Student: Let's start with the two sequences. The target is a cold-shock protein from Pseudomonadota, possibly just one domain of it: MSTGIVKWFNSTKGYGFIQPDDGSADVFLHISAVERAGMSNIGEGKKVSFDVERGRTGKTAAVNLTAL
The starting binder is a minibinder of 93 residues: QDAIDEAKDRLDDLSDYVSASRINDVKDLLDDLRGNREARRVARRFIRRVRRFVRRVRRGSGLSRRELREEAEEIAEDPFIDLAFVMRDIRDQ

Backbone model:
Amino acid sequence: MSTGIVKWFNSTKGYGFIQPDDGSADVFLHISAVERAGMSNIGEGKKVSFDVERGRTGKTAAVNLTAL
Amino acid sequence: QDAIDEAKDRLDDLSDYVSASRINDVKDLLDDLRGNREARRVARRFIRRVRRFVRRVRRGSGLSRRELREEAEEIAEDPFIDLAFVMRDIRDQ
Repeated sequence: MSTGIVKWFNSTKGYGFIQPDDGSADVFLHISAVERAGMSNIGEGKKVSFDVERGRTGKTAAVNLTAL
Repeated sequence: QDAIDEAKDRLDDLSDYVSASRINDVKDLLDDLRGNREARRVARRFIRRVRRFVRRVRRGSGLSRRELREEAEEIAEDPFIDLAFVMRDIRDQ
């Protein structure tokens, strides 16, 4: 379980990034994770908790999102 | 032929397995990043993966329809994430 702040989110294109509180690399955030969490607002500055999935290329994505 | 345009054509090869919404999302990012060197590298890797996938399907992979869909979805998801990181790098500059 990690925590961070939404860095930005492009609602038209359905993705954005989280800046983790621990200073680790930005984490990709897809609108599907937001919808699965039932979150009605998401955007710059929103505080969240999440788990990290690492993909084939080493890039990281957020899952199990929760508003803080 | 431009790698971006070829990657868009190869996305259509996945249309039997991957939703039109996902295909369009990747095409939009490719268009937004036309001319970007890293996006071209992502596009070329994607093109190779699609061609390999199509060859395996043509040879009779033995995979079920569900298994083919799962693999095709993974193939399409990687460029979306990689291109999103290219966009993030641009915005951070």

Tutor: Cold-shock proteins are known for binding single-stranded nucleic acids, using exposed aromatic residues. Every structure and outcome we discuss is computed, not measured: each effect comes from comparing how a structure prediction model rates the interfaces.

Student: What does the site look like?

Tutor: On the target, strands supply K7, W8, Y15, F17, F28, H30, K59, T60 and A61, and loops supply K13, D26, R56 and T57. So there is an aromatic patch ringed by charge, mostly positive, with D26 as the acidic exception. Most of the binder's contacts come from helix 4. There F80, A84 and F85 cover the aromatics, I81 touches F28 and K59, and R91 lies on W8. D78 pairs with R56, D82 hydrogen-bonds to T57, R88 pairs with D26, and D92 pairs with K7. Helix 2 adds L29 against Y15 and D32 paired with K13, while R49 on helix 3 lies close to R56. The starting design is the first incumbent.

Student: Step 1 edits two residues, R22A on helix 2 and R88Y on helix 4. What happens?

Tutor: Predicted binding is reduced, so the incumbent stays. R22 only grazes the target's H30, and A22 has no steady contact. R88 forms a salt bridge with D26 and lies against W8 and F17. Y88 keeps the aromatic contacts and hydrogen-bonds to K7 and D26, but it has no positive charge to offer D26, which may be the cost. With two edits together, neither can be blamed alone.

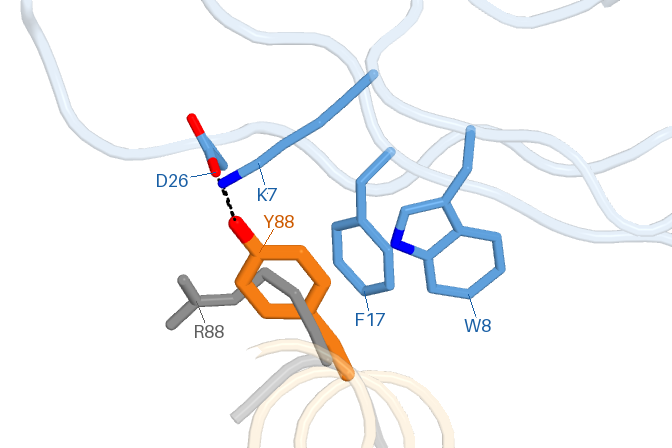
R88Y beside the target's K7, W8, F17 and D26, with the old side chain in gray, the new one in orange and the target in blue. Here and below, any dashes link polar atoms that lie close in one sampled model; some don't hold up in repeat predictions, and the text doesn't count them.

Student: Step 2 goes back to the starting design and makes D78E, on helix 4. Same charge, longer side chain. Does that matter?

Tutor: It comes out far ahead in the prediction and becomes the incumbent. D78 already has a salt bridge with the target's R56. E78 keeps it and also lies against R56 and T57, while R45 on helix 3 gains contact with T57. I81 loses K59. The likely reason is reach: one more carbon lets the acid keep its charge pairing and cover more of the loop.

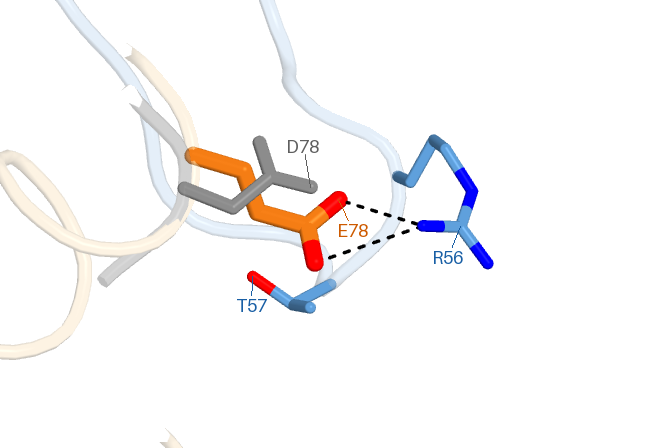
D78E beside the target's R56 and T57.

Student: Step 3 is D82Q, one turn further along helix 4. How does it fare?

Tutor: Far behind the incumbent in the prediction, so it is dropped. D82 hydrogen-bonds to T57 and sits snugly against it, whereas Q82 hardly makes contact. R45 also loses T57, and R88 loses its packing against D26. Glutamine is longer and uncharged, and near a target surface this positive, giving up an acid is plausibly costly.

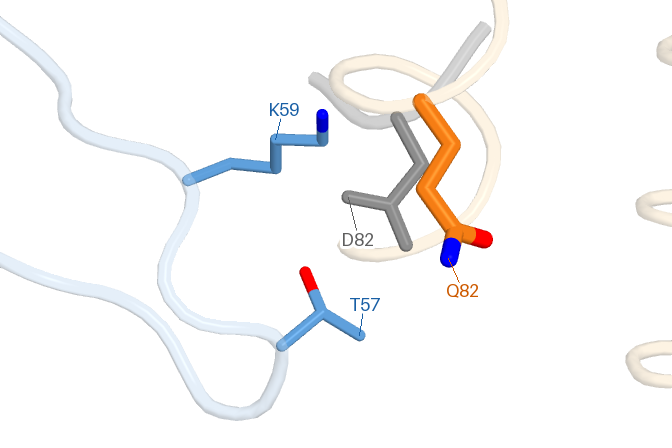
D82Q beside the target's T57 and K59.

Student: Step 4 tries D82W at the same place. What does a large aromatic do there?

Tutor: It is computed to be strongly unfavorable, and the incumbent stands. That is instructive, because W82 keeps the hydrogen bond to T57 and adds contact with K59. Elsewhere, R45 lets go of T57, and both R49 and E78 lose their packing on R56. Perhaps the bulk disturbs its neighbors, and the acid's charge is gone here too.

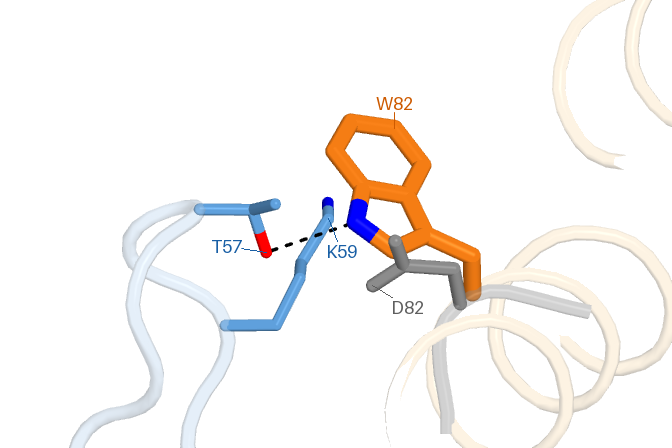
D82W beside the target's T57 and K59.

Student: Step 5 is A84F, in the middle of the aromatic patch. What is the verdict?

Tutor: Predicted binding is greatly reduced, so alanine stays. A84 nestles against Y15, F17 and F28. The model cannot place F84 with confidence, so its contacts can't be read. The simplest inference is size: a small residue fits in this crowded spot and a phenylalanine may not.

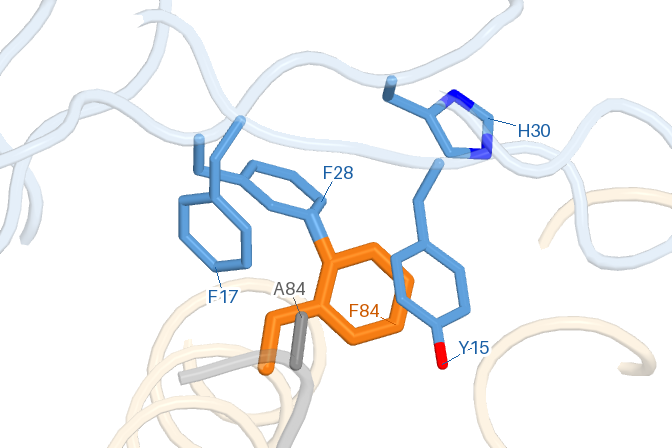
A84F beside the target's Y15, F17, F28 and H30.

Student: Step 6 pairs D32H on helix 2 with R45A on helix 3. Where does that land?

Tutor: Behind the incumbent in the prediction, so neither edit is kept. D32 has a salt bridge with the target's K13, and H32 has no steady contact. R45 lies on T57, and A45 is too short to replace that. Losing an acid opposite a lysine is a likely cost, but the pair doesn't show how much each edit contributes.

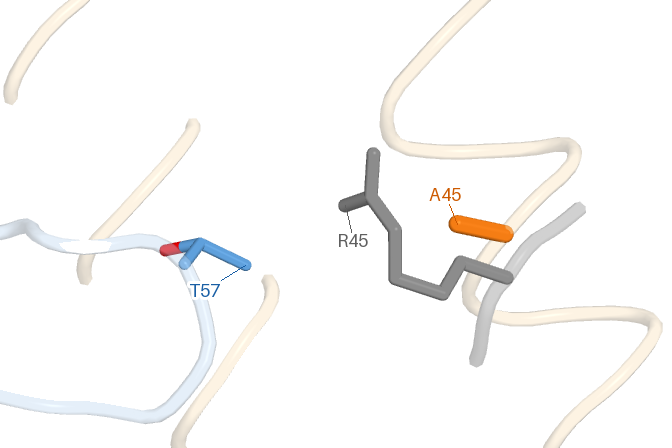
R45A beside the target's T57.

Student: Step 7 combines F85I and R88E, both on helix 4. One changes shape, the other reverses a charge. What is the result?

Tutor: The pair comes out far behind, and the incumbent holds. I85 still touches F17, F28 and K59 but loses D26. E88 swaps the salt bridge with D26 for one with K7, which leaves it close to D26 with the same charge. New salt bridges also appear, from E38 to K59 and from E74 to R56, while L29 loses Y15, D32 loses K13 and R49 loses R56. Repulsion from D26 may contribute, though the two edits can't be separated.

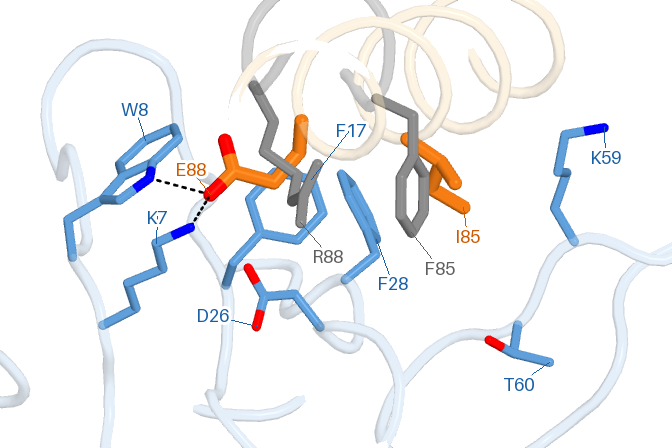
F85I and R88E beside the target's K7, W8, F17, D26, F28, K59 and T60.

Student: Step 8 is R22L with R88Y. How does this pair do?

Tutor: Predicted binding drops a long way, so the incumbent is unchanged. Position 22 has no steady contact before or after. Y88 again touches K7, W8, F17 and D26 and hydrogen-bonds to K7 and D26, but the salt bridge with D26 is missing. R45 also leaves T57, and E78 loses its packing on R56. The lost positive charge is again a reasonable suspect, not yet an isolated one.

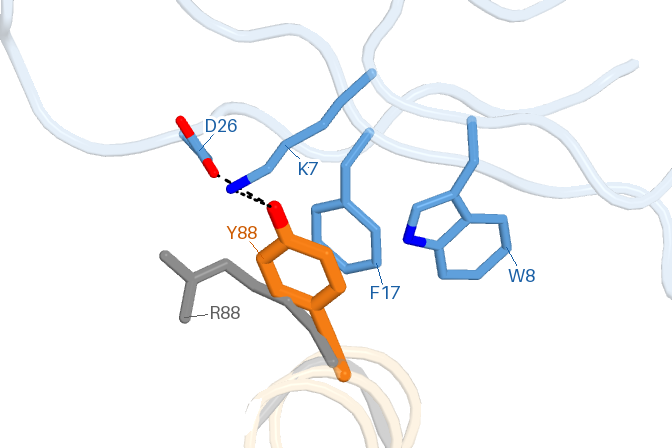
R88Y, from the pair with R22L, beside the target's K7, W8, F17 and D26.

Student: Step 9 is D32N alone, nearly the same shape without the charge. What does that do?

Tutor: It is computed to be unfavorable, and D32 stays. N32 makes no steady contact, so the salt bridge with K13 is gone, and E78 loses its packing on R56. Since asparagine is so close in size to aspartate, charge is the likely reason. Here the edit stands alone, so the loss belongs to position 32.

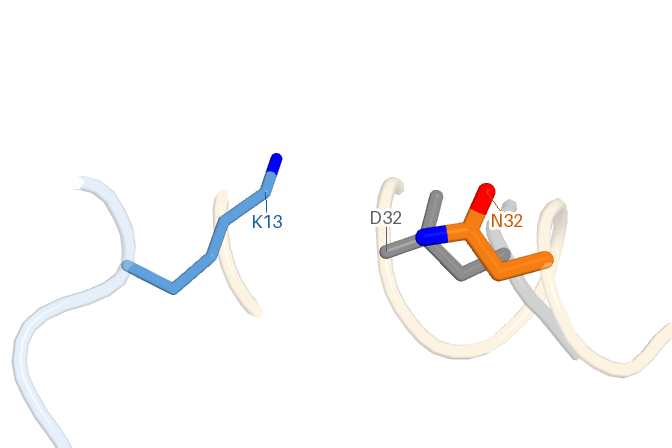
D32N beside the target's K13.

Student: Step 10 changes two phenylalanines on helix 4, F80W and F85E. What comes of it?

Tutor: The double edit falls far behind in the prediction and is discarded. F80 covers Y15, F28 and H30, while F85 covers F17, D26, F28 and K59. Neither W80 nor E85 is placed with confidence, so the new contacts are unknown. A charged glutamate suits an aromatic patch poorly, which may explain part of the loss, but F80W can't be judged separately.

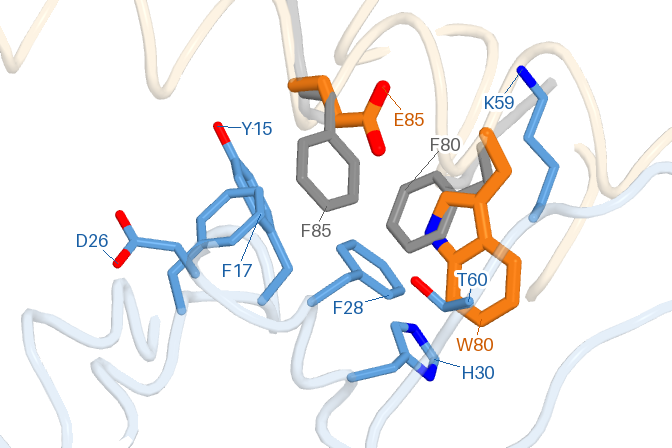
F80W and F85E beside the target's Y15, F17, D26, F28, H30, K59 and T60.

Student: Step 11 is F85I by itself. Is isoleucine acceptable there?

Tutor: Not by this prediction: it is far worse, and F85 remains. I85 holds on to F17 but loses D26, F28 and K59. E74 gains a salt bridge with R56 and D82 gains one with K59, yet R45 lets go of T57 and R49 moves off R56. Isoleucine is greasy but smaller and not aromatic, so it probably covers less of the patch.

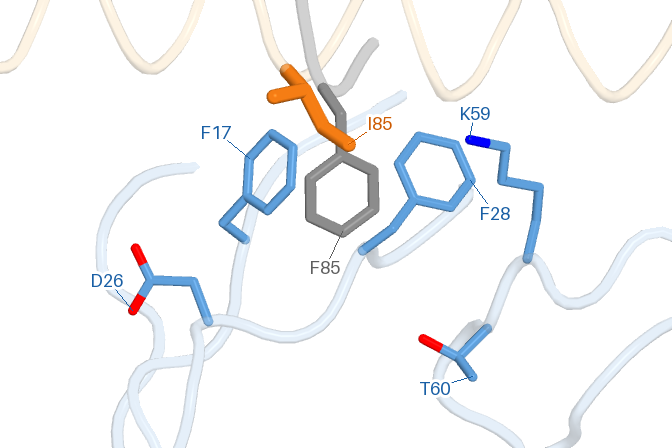
F85I beside the target's F17, D26, F28, K59 and T60.

Student: Step 12 is R91W, near the end of helix 4. It would put a tryptophan near the target's own W8. Does it help?

Tutor: Predicted binding is much reduced, and R91 stays. R91 lies against W8, but W91 only grazes it, and E78 loses its packing on R56. Tryptophan's bulk may not settle well here. These contact changes are modest, though, and don't fully account for so large a drop.

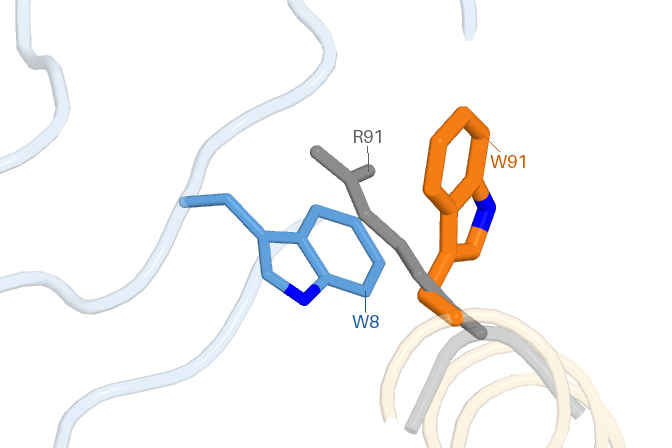
R91W beside the target's W8.

Student: Step 13 joins R45E on helix 3 with F85Y on helix 4. What is the outcome?

Tutor: The incumbent survives, because the pair is computed to be strongly unfavorable. E45 trades contact with T57 for a faint touch on R56. Y85 still lies on F17 and K59, and its side chain hydrogen-bonds to the backbone of D26 and T60, but it no longer covers F28. D82 also loses its packing on T57. The new hydrogen bonds evidently don't make up for the rest, and the blame can't be divided.

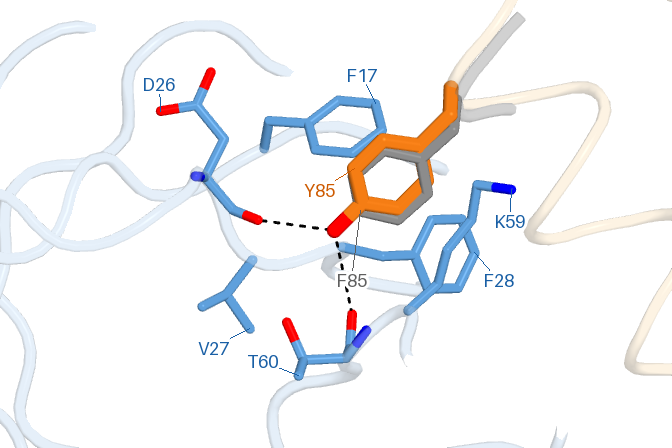
F85Y beside the target's F17, D26, V27, F28, K59 and T60.

Student: Step 14 is R49D with E78L. That adds an acid on helix 3 and removes one on helix 4. How does it balance?

Tutor: Badly: it lands far behind in the prediction, and neither edit is kept. R49 sits close to R56 despite the like charge, and D49 does form a salt bridge there. L78, however, barely meets R56 and loses T57, and R45 leaves T57 as well. Leucine can't pair with an arginine, which may outweigh the new bridge, though the edits came together.

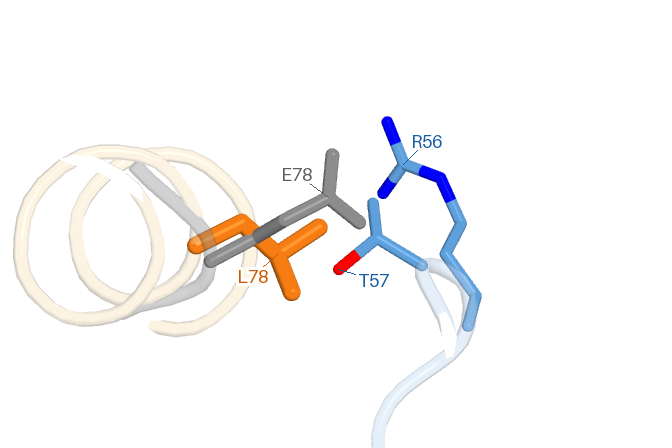
E78L beside the target's R56 and T57.

Student: Step 15 is D82L with M87Y, both on helix 4. Where does it come out?

Tutor: Far behind the incumbent, which stays. L82 touches T57 and K59 but loses the hydrogen bond, while Y87 gains W8, K13 and Y15, where M87 only brushed Y15. Meanwhile R45 loses T57, and R49 and E78 lose their packing on R56. Extra contact at 87 doesn't rescue the pair. Replacing the acid at 82 is a likely cause, but Y87 isn't cleared.

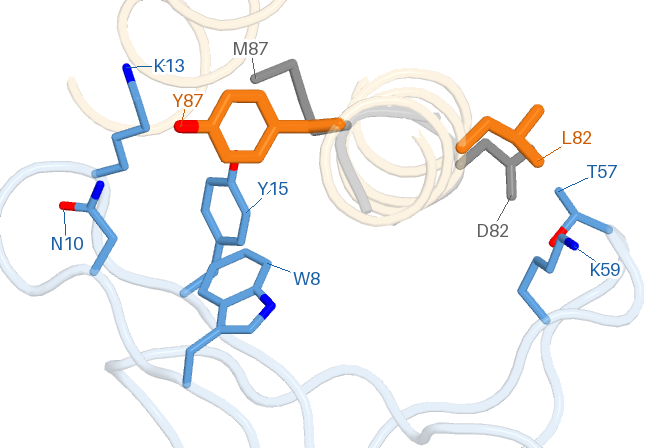
D82L and M87Y beside the target's W8, N10, K13, Y15, T57 and K59.

Student: Step 16 pairs R45H with R91V. What does the prediction say?

Tutor: Predicted binding is strongly reduced, so both arginines stay. H45 has no steady contact, which gives up T57. V91 still lies on W8, and R49 loses its packing on R56. Shortening the side chain at 45 may matter, but the contacts leave much of the drop unexplained, and the edits aren't separated.

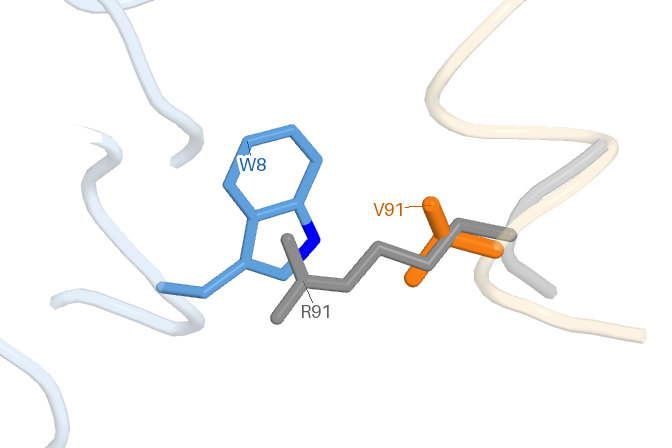
R91V beside the target's W8.

Student: Step 17 is R88Y with nothing else changed. What does it show?

Tutor: On its own it comes out far behind, and the incumbent is untouched. Y88 hydrogen-bonds to K7 and D26 but loses W8 and the salt bridge with D26. E78 also loses its packing on R56, and A84 loses F17. So tyrosine at 88 is enough to cause a large predicted loss, and the missing positive charge is the likeliest reason.

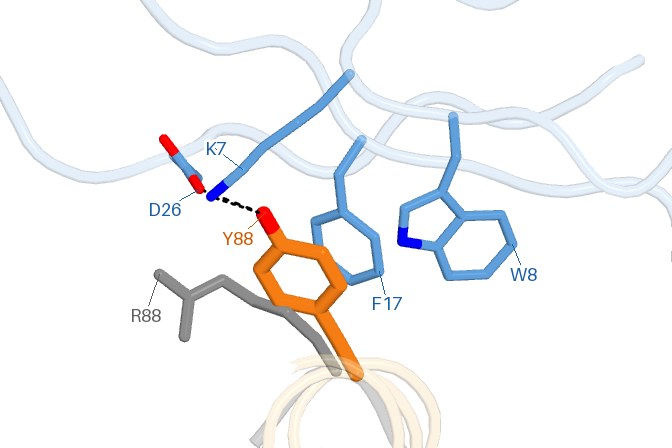
R88Y, made alone, beside the target's K7, W8, F17 and D26.

Student: Step 18 is M87V with R88K. How do they do?

Tutor: The pair comes out ahead in the prediction and becomes the incumbent. K88 repeats R88's contacts: the salt bridge with D26, and packing on W8, F17 and D26. V87, like M87, makes only faint contact, now with W8 as well as Y15. E78 keeps its salt bridge but loses its packing on R56. Nothing here clearly explains the gain, and the two edits share the credit.

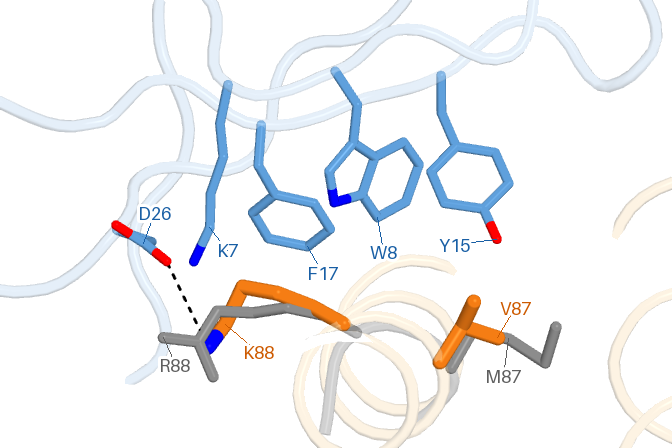
M87V and R88K beside the target's K7, W8, Y15, F17 and D26.

Student: Step 19 is F85M with K88R, which puts the arginine back. What follows?

Tutor: It is computed to be far worse, so K88 and F85 stay. M85 keeps only F17, losing D26, F28 and K59. R88 still lies on W8, F17 and D26, but this time without the salt bridge. E74 gains a salt bridge with R56, while R45 leaves T57 and R49 moves off R56. A flexible, non-aromatic methionine probably covers the patch less well, though K88R may share the blame.

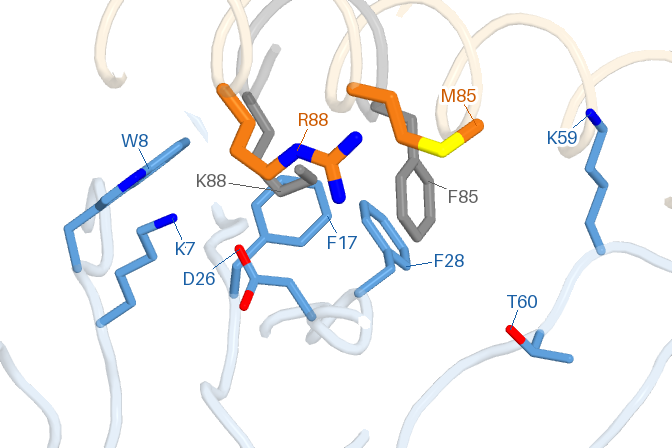
F85M and K88R beside the target's K7, W8, F17, D26, F28, K59 and T60.

Student: So which design finishes on top?

Tutor: The incumbent from step 18, which carries D78E, M87V and R88K. It is predicted to be far better than the starting design, though whether it really binds is unknown. Its sequence: QDAIDEAKDRLDDLSDYVSASRINDVKDLLDDLRGNREARRVARRFIRRVRRFVRRVRRGSGLSRRELREEAEEIAEEPFIDLAFVVKDIRDQ

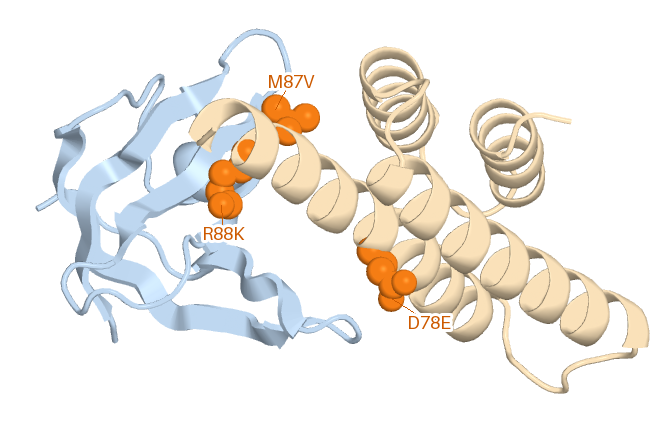
The whole final complex, with the target in pale blue, the binder in pale orange and the side chains that differ from the start as orange spheres.

Student: What does this target want from a binder?

Tutor: First, the predictions favor acids facing its basic residues. Glutamate at 78 beats aspartate opposite R56. Aspartate at 32 is preferred opposite K13, since asparagine alone loses ground. Aspartate at 82 is favored beside T57: glutamine and tryptophan each fail alone, and leucine fails in a pair. D92, paired with K7, was never edited.

Student: And the aromatic patch?

Tutor: The predictions favor phenylalanine at 85. Isoleucine alone is far worse, and methionine, tyrosine and glutamate all lose in pairs. F80 also covers the patch, but its only test was a joint one. Position 84 favors a small alanine over phenylalanine.

Student: Where does positive charge belong?

Tutor: At 88, facing D26. Tyrosine alone loses heavily there, and glutamate loses in a pair. Lysine is in the best design, but its edge over arginine is never isolated. At 91, arginine on W8 is favored over tryptophan, and valine lost only in company. Arginines 45 and 49 look useful near T57 and R56, but their edits always came with others.

Student: So what should I avoid?

Tutor: By these predictions, avoid removing the charges that face K13, R56 and D26, crowding position 84, or trading F85 for something that covers less. And don't judge an edit by its new contacts alone: W82, Y85 and D49 all gained some, in designs that still came out far behind.